Target, a mobilization protein from Flavobacteriaceae (possibly one domain of it): MFGLFKKHPNFNSPEDKLKHEMHTKIANRAILIYRESPLKGTMLEGRALVDGINQAKEFYSNRSISISEDYRVSRENTIKIIDECARSVYNELIES

Starting design, a 91-residue minibinder: SEKEIKRNLRNIDKQLDLVEKYIDEVIKDYKEGGDKGEIKIVLKGIKRYLISLYKQVEREAKKSGSKKNQKLAAKLLKMIKRLIKKIDKYL

Computed backbone of the complex, before any changes:
Amino acid sequence: MFGLFKKHPNFNSPEDKLKHEMHTKIANRAILIYRESPLKGTMLEGRALVDGINQAKEFYSNRSISISEDYRVSRENTIKIIDECARSVYNELIES
Amino acid sequence: SEKEIKRNLRNIDKQLDLVEKYIDEVIKDYKEGGDKGEIKIVLKGIKRYLISLYKQVEREAKKSGSKKNQKLAAKLLKMIKRLIKKIDKYL
Repeated sequence: MFGLFKKHPNFNSPEDKLKHEMHTKIANRAILIYRESPLKGTMLEGRALVDGINQAKEFYSNRSISISEDYRVSRENTIKIIDECARSVYNELIES
Repeated sequence: SEKEIKRNLRNIDKQLDLVEKYIDEVIKDYKEGGDKGEIKIVLKGIKRYLISLYKQVEREAKKSGSKKNQKLAAKLLKMIKRLIKKIDKYL
């Protein structure tokens, strides 16, 4: 019964779940940091957005041990995935 | 007034000097192996700012009947277009 009607998101691995959720977390945090910047609307607004993404990346990298435990992903892969997600956020903004 | 138009155009001219210096610094960072993703976001931000200045110059030019102010505006529009083309090479 339940195997026939599963309609919610599936993650094939803990790493896939982390990638999906971490991309969103970094993007949302970077946007919050950017919105408070006095550089928004100036020639430096792109720098402010880059700095927001880098600050969000650092915030989660500093918490990699707890993130590794929560998601059951190795510390090495957790750090790698946080870096990949920050780059993914950069790429999304370039294309927008 | 034509005096106010001239002042606004002169302010934009000064801002374009700063923008060009900043563009050159960002391009140098790119050429020295800087992070391409970061640099493209920075350049897109500068381009948006240049487009905003372009529109401001067009508005001032449309209000002006002064030949001197029209010449200054034309110079600024040409400079802005050149800077946008310079940025586009790296986007």

The site is a largely helical surface where the target's Leu49, Val50, Tyr90, Leu93 and Ile94 form a hydrophobic patch, bordered by charged Glu45 and Arg47 and a loop carrying Thr42, Met43 and Leu44. Binder helix 2 lies across the patch, and helix 1 meets the loop. All structures and outcomes here are model predictions, with no experimental measurement behind them.

What the paired edits p.Ile41Val and p.Tyr49Phe do to predicted binding is strengthen it. Both sit on helix 2. The shorter Val41 keeps the target's Gly46, Val50, Tyr90 and Ile94 while giving up Leu49 and Leu93, and Phe49 rests on the target's Thr42 and Met43 as tyrosine does, minus the hydroxyl. These contacts do not explain the gain, and neither edit can be credited alone. This mutant becomes the running best.

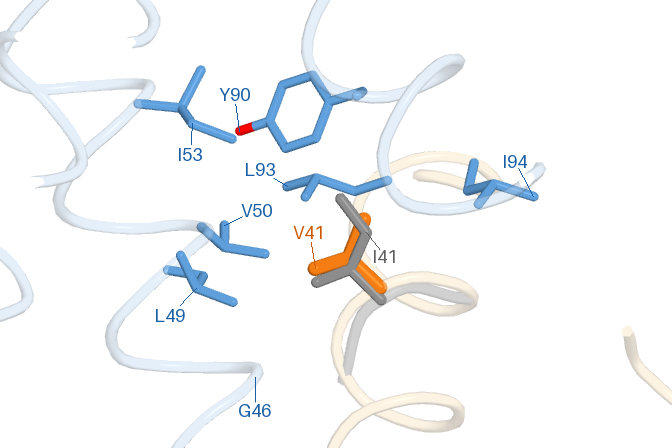
The p.Ile41Val edit, old side chain in gray and new in orange, with target residues including Val50, Tyr90 and Ile94 in blue. Only one of the repeated predictions is pictured each time, with dashes for its possible hydrogen bonds; the text goes by what most predictions agree on, which may be fewer bonds.

Consider p.Glu38Leu with p.Val42Asp. Relative to the running best, predicted affinity is sharply lowered. Before the edits, binder Glu38 forms a salt bridge with the target's Arg47 and a hydrogen bond with its Asn54, and binder Val42 leans on that same arginine. The mutant cannot be placed reliably on the target, so its contacts are unknown. Both edits are dropped.

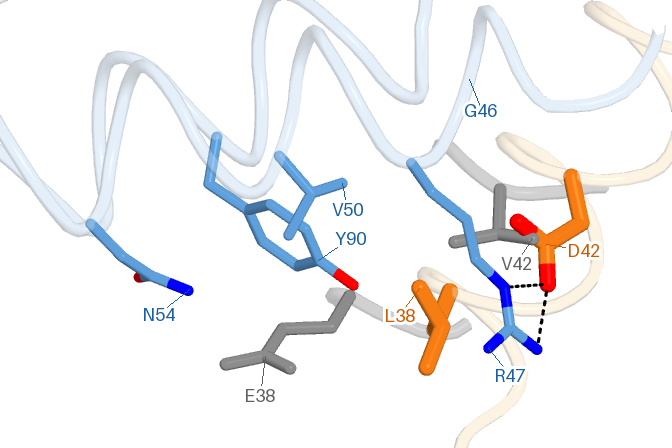
The p.Glu38Leu and p.Val42Asp edits beside target Arg47, Val50, Asn54 and Tyr90.

Per the model, combining p.Asp35Leu and p.Lys40Met probably impairs recognition of the target. Asp35, in a binder loop, pairs with target Arg87, whereas the uncharged leucine finds no lasting partner. Met40 touches target Ile94 just as lysine does. The lost salt bridge is a plausible cause, though not an isolated one, and a new hydrogen bond from binder Lys44 to the backbone of target Leu93 does not rescue the mutant. Neither edit is kept.

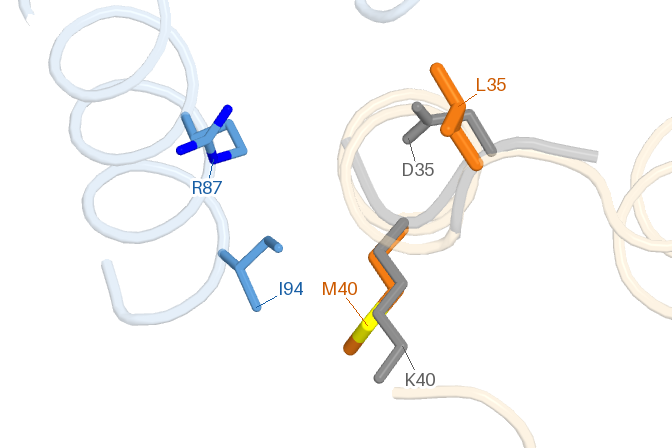
The p.Lys40Met and p.Asp35Leu edits with target Arg87 and Ile94.

The effect of p.Gly37Leu on computed binding, judged against the running best, is a large improvement. Glycine at this point on helix 2 only grazes the target's Tyr90 and Ile94; leucine settles against both and also reaches Arg87 and Asn91. It likely fills vacant space, and may steady the helix too. The gain comes even though binder Glu38 loses its salt bridge to target Arg47. Leu37 joins the running best.

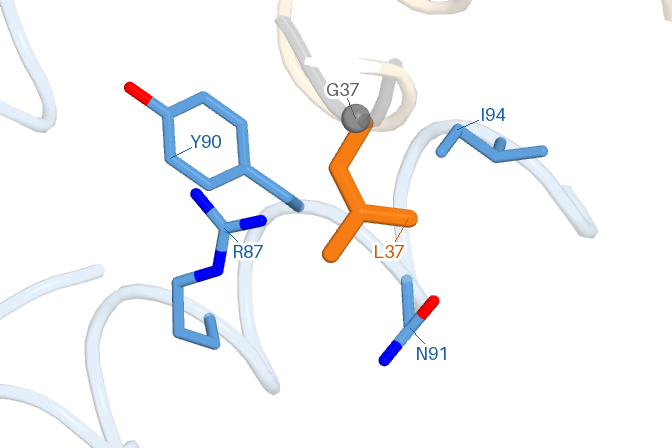
The p.Gly37Leu edit among target Arg87, Tyr90, Asn91 and Ile94.

With p.Leu37Phe applied, binding to the target is expected to be reduced. Phenylalanine meets the same target residues as leucine, and the bridge from binder Glu38 to target Arg47 even returns, so the contacts do not account for the loss. A flat, rigid ring may simply fit this space less well. Leu37 stays.

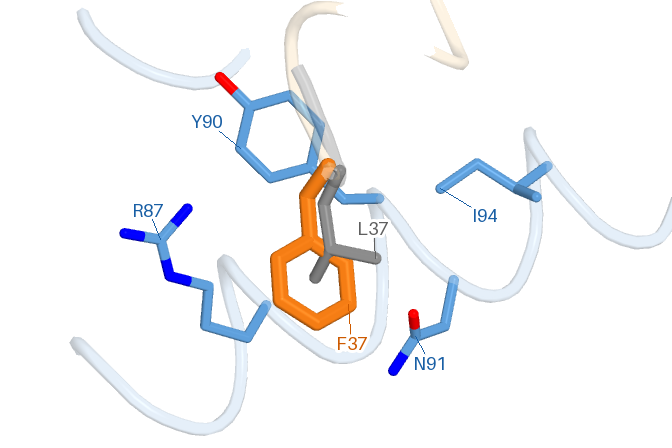
The p.Leu37Phe edit among target Arg87, Tyr90, Asn91 and Ile94.

What p.Ile80Ala does to modelled binding is leave it about as it is. The position lies on binder helix 3, where neither side chain has a persistent contact with the target. The edit is not carried forward.

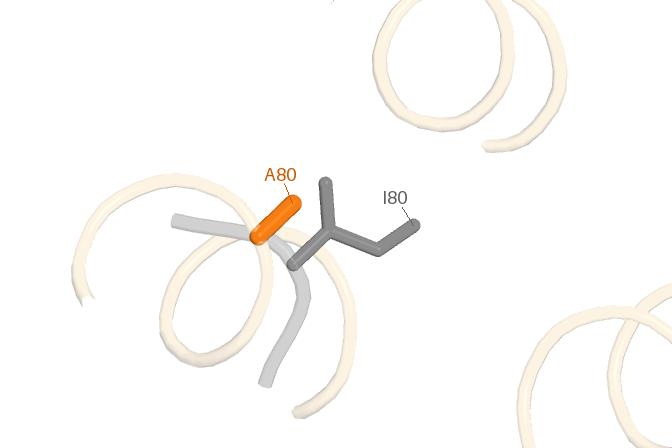
The p.Ile80Ala edit, with no target residue near enough to draw.

Consider p.Lys14Glu. Relative to the running best, predicted affinity is neither appreciably raised nor lowered. This helix 1 position engages the target with neither side chain, which probably explains why reversing its charge matters so little. Lys14 remains.

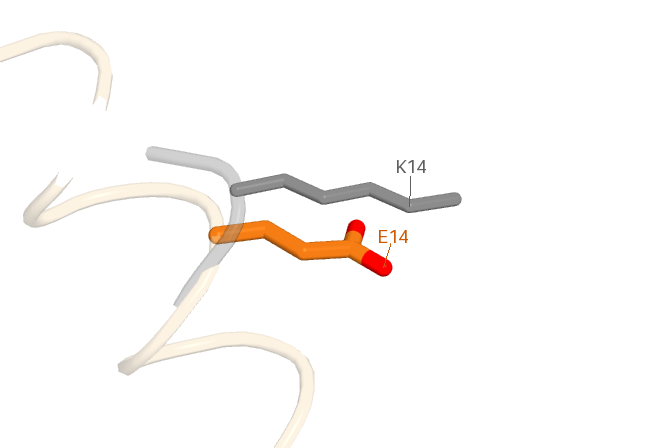
The p.Lys14Glu edit, with no target residue in drawing range.

Per the model, p.Lys6Glu together with p.Asn11Arg probably leaves recognition of the target intact. Both edits alter charge on helix 1, at positions that make no stable contact with the target before or after. The running best is unchanged.

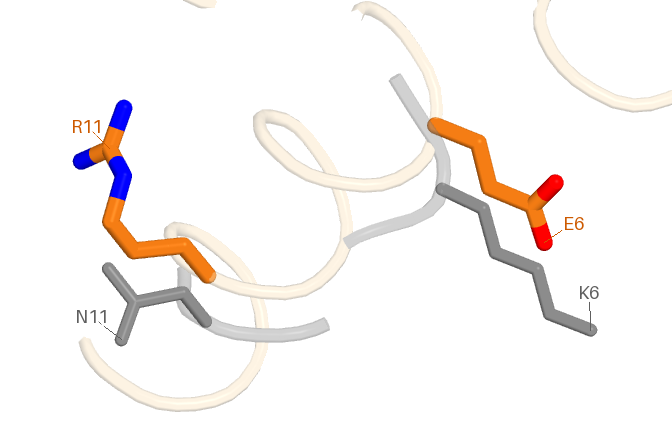
The p.Lys6Glu and p.Asn11Arg edits, with no target residue close enough to show.

The effect of p.Tyr22Met plus p.Asp35Glu on predicted binding, judged against the running best, is a reduction. Tyr22 on helix 1 covers the target's Met43 and Leu44, while methionine reaches only Leu44. Glu35 retains the negative charge but loses the bridge to target Arg87, suggesting that this pairing depends on side-chain length. Binder Leu37 also loses its packing against target Asn91, as does binder Lys44 against target Ile94. The cost cannot be divided between the edits, and both are discarded.

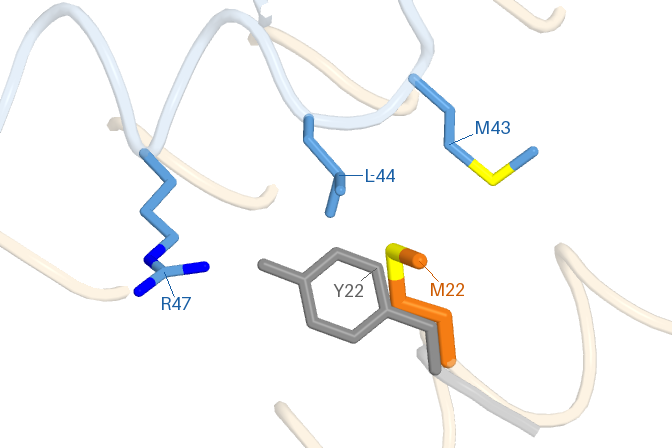
The p.Tyr22Met edit beside target Met43, Leu44 and Arg47.

With p.Val19Ala applied, binding to the target is expected to be roughly maintained. Alanine still touches target Met43 from helix 1, so valine's extra bulk seems to add little there. The running best keeps Val19.

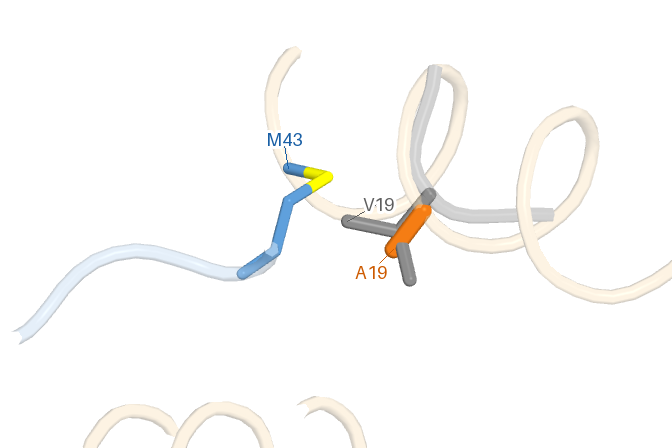
The p.Val19Ala edit next to target Met43.

What p.Glu38Trp does to predicted binding is weaken it greatly. Glu38 lies against the target's Val50 and Tyr90 and hydrogen-bonds to Asn54. Tryptophan touches all of these and moves the hydrogen bond to Tyr90, so a shortage of contact is not the problem. A bulky, mostly nonpolar ring may be ill suited to a spot so near the target's polar Asn54 and Arg47. The edit is rejected.

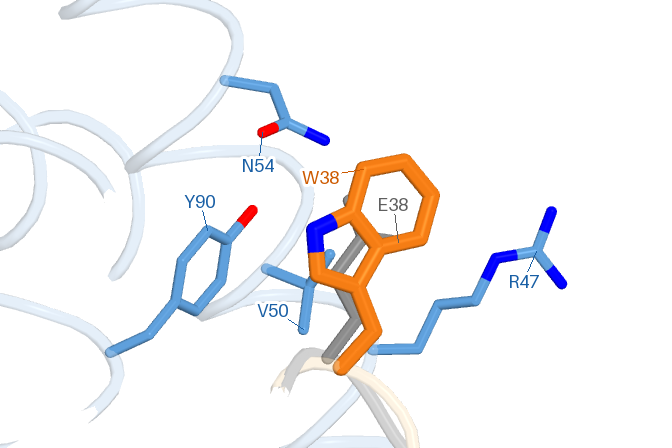
The p.Glu38Trp edit with target Arg47, Val50, Asn54 and Tyr90.

Consider p.Glu38Lys. Relative to the running best, computed affinity is essentially unmoved. Lysine preserves the packing against target Val50 and Tyr90 but has no hydrogen bond to Asn54. Apparently neither that bond nor the negative charge is essential, and another flexible side chain with a charged tip can serve. Glu38 is retained.

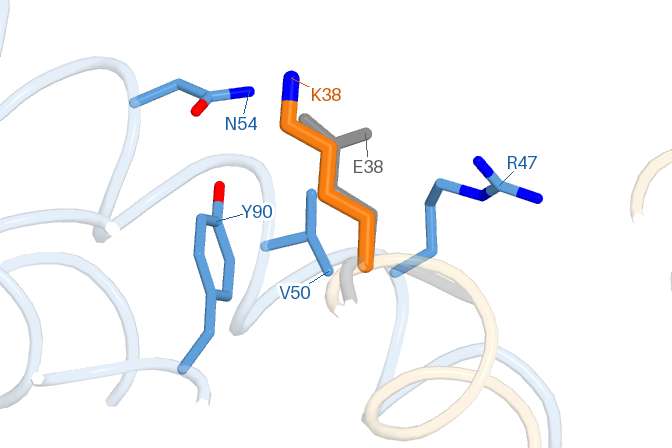
The p.Glu38Lys edit with target Arg47, Val50, Asn54 and Tyr90.

Per the model, p.Leu37Phe with p.Phe49Ser probably impairs recognition of the target severely. Here Phe37 loses target Arg87, and the small, polar Ser49 keeps target Met43 but not Thr42. Binder Tyr22 also comes off Met43, and the bridge from binder Asp35 to Arg87 breaks. Since p.Leu37Phe alone is less damaging, the serine likely adds to the harm by leaving the target loop poorly covered. Neither edit is adopted.

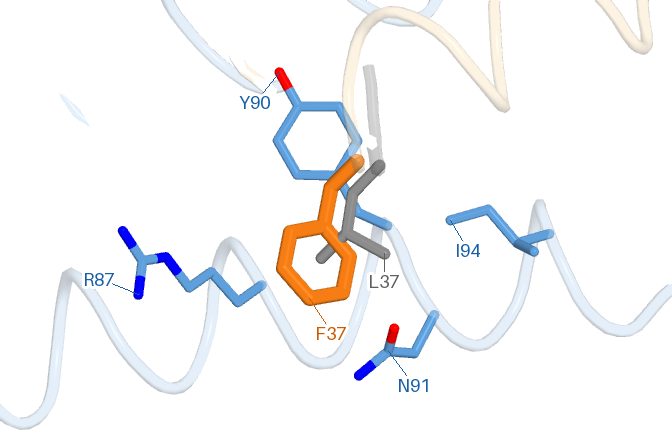
The p.Leu37Phe edit of this double mutant, with target Arg87, Tyr90, Asn91 and Ile94.

The effect of p.Glu38Leu alone on modelled binding, judged against the running best, is a large reduction. Leucine keeps target Val50 and Tyr90 and loses the hydrogen bond to Asn54, exactly as the tolerated lysine does, so contacts cannot tell them apart. Taken with tryptophan, the result suggests that this position needs a flexible, charged side chain and resists hydrophobic ones. Glu38 stays.

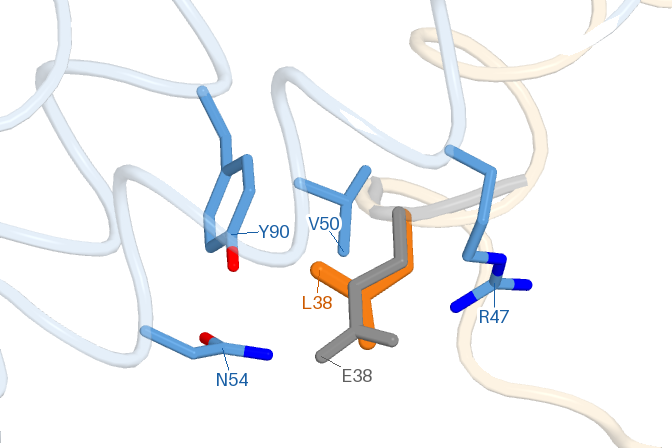
The p.Glu38Leu edit with target Arg47, Val50, Asn54 and Tyr90.

With p.Leu18Val applied, predicted binding is more or less maintained. Leu18 on helix 1 only brushes target Met43, and valine sits more fully against it, with no evident benefit. The edit is not taken up.

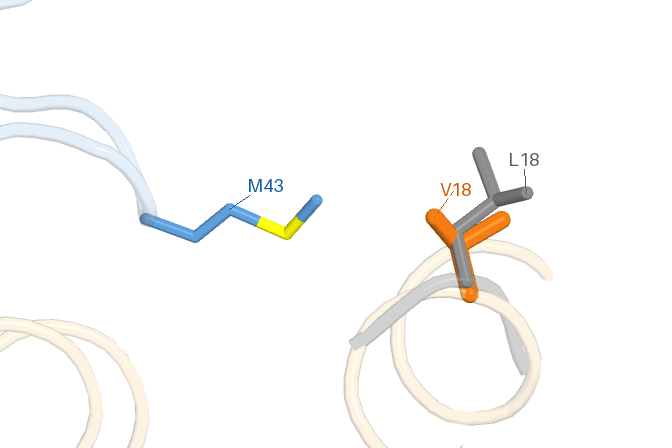
The p.Leu18Val edit next to target Met43.

What p.Lys44Trp does to computed binding is weaken it. Lys44 on helix 2 lies along target Ile94 and hydrogen-bonds to the backbone of Ile94 and Ser96. Tryptophan trades these interactions for contact with target Leu49, while binder Leu37 loses target Ile94 and binder Val41 loses target Leu93, which it touches in the running best. The lysine's amine probably secures this end of the target helix in a way the ring cannot. Lys44 is kept.

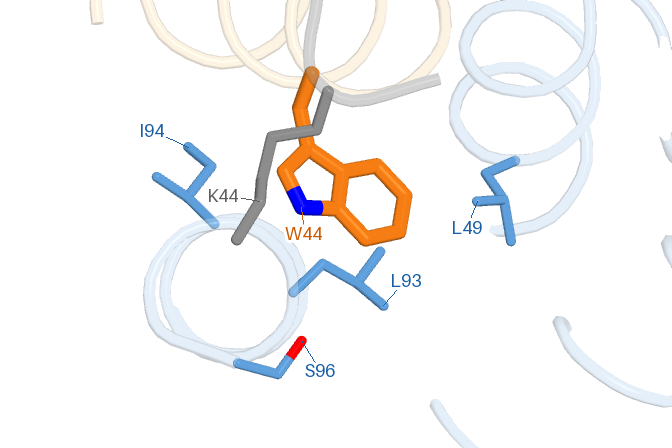
The p.Lys44Trp edit with target Leu49, Leu93, Ile94 and Ser96.

Consider p.Phe49Met. Relative to the running best, predicted affinity is lowered. Methionine holds on to target Met43 but, like serine, misses Thr42. Hydrophobic character alone therefore seems insufficient, and the breadth of an aromatic ring may be what spans both loop residues. Phe49 remains.

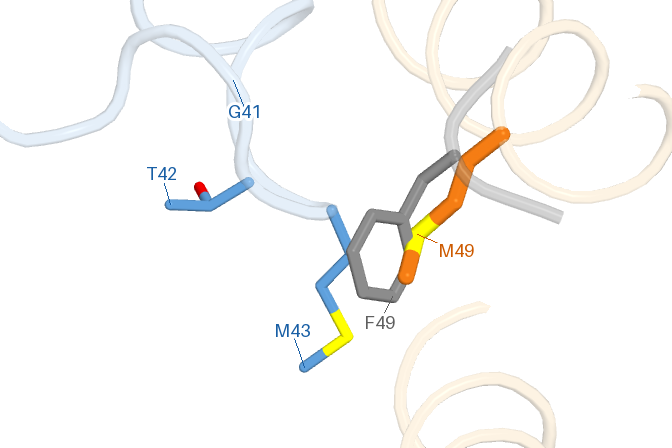
The p.Phe49Met edit beside target Gly41, Thr42 and Met43.

Per the model, p.Leu37Ile with p.Phe49Ser probably impairs recognition of the target by a wide margin. Isoleucine, branched nearer the backbone than leucine, no longer reaches target Asn91, and Ser49 again loses target Thr42. Binder Tyr22 parts from target Met43, and binder Val41 from target Tyr90. Ser49 is suspect because both mutants carrying it fare so poorly, but the isoleucine's share is unknown. Both edits are dropped.

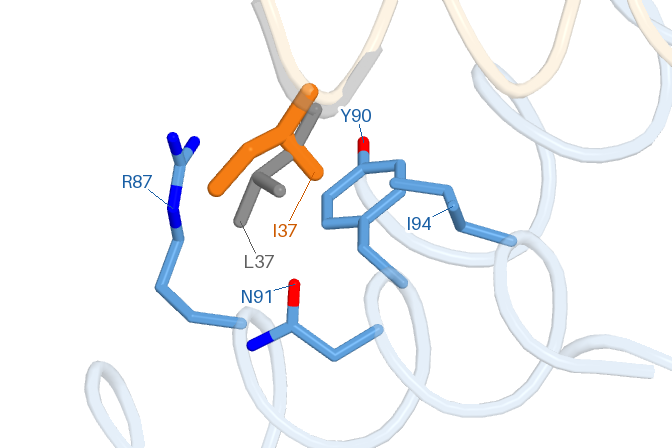
The p.Leu37Ile edit among target Arg87, Tyr90, Asn91 and Ile94.

The best design overall carries p.Gly37Leu, p.Ile41Val and p.Tyr49Phe. It is predicted to bind far better than the starting design, and its interface is modelled with confidence.

Final sequence: SEKEIKRNLRNIDKQLDLVEKYIDEVIKDYKEGGDKLEIKVVLKGIKRFLISLYKQVEREAKKSGSKKNQKLAAKLLKMIKRLIKKIDKYL

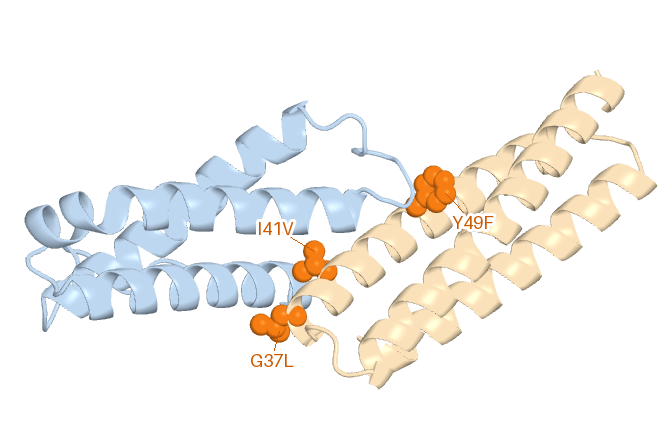
The whole final complex, target in pale blue and binder in pale orange, with side chains that differ from the start as orange spheres.

The predictions favor a binder whose helix 2 carries the interface. The clearest gain is leucine at binder position 37, set against the target's Arg87, Tyr90, Asn91 and Ile94, where glycine and phenylalanine both do less well. Binder Val41 on the hydrophobic patch and Phe49 across the target's Thr42 and Met43 are favored as a pair, and position 49 prefers the ring to methionine. Position 38 takes glutamate or lysine, and position 44 is better served by a lysine that reaches the target backbone than by tryptophan.

Binder Asp35, paired with target Arg87, and binder Tyr22, over the target loop, look worth keeping, although the evidence comes only from double mutants. The same caution applies to binder Lys40 and Val42, and the salt bridge from binder Arg48 to target Glu45 is present but untested. The edits tried at binder positions 6, 11, 14, 18, 19 and 80 change predicted binding little. Above all, the predictions argue against a hydrophobic side chain at position 38 and, less directly, against a small polar one at position 49.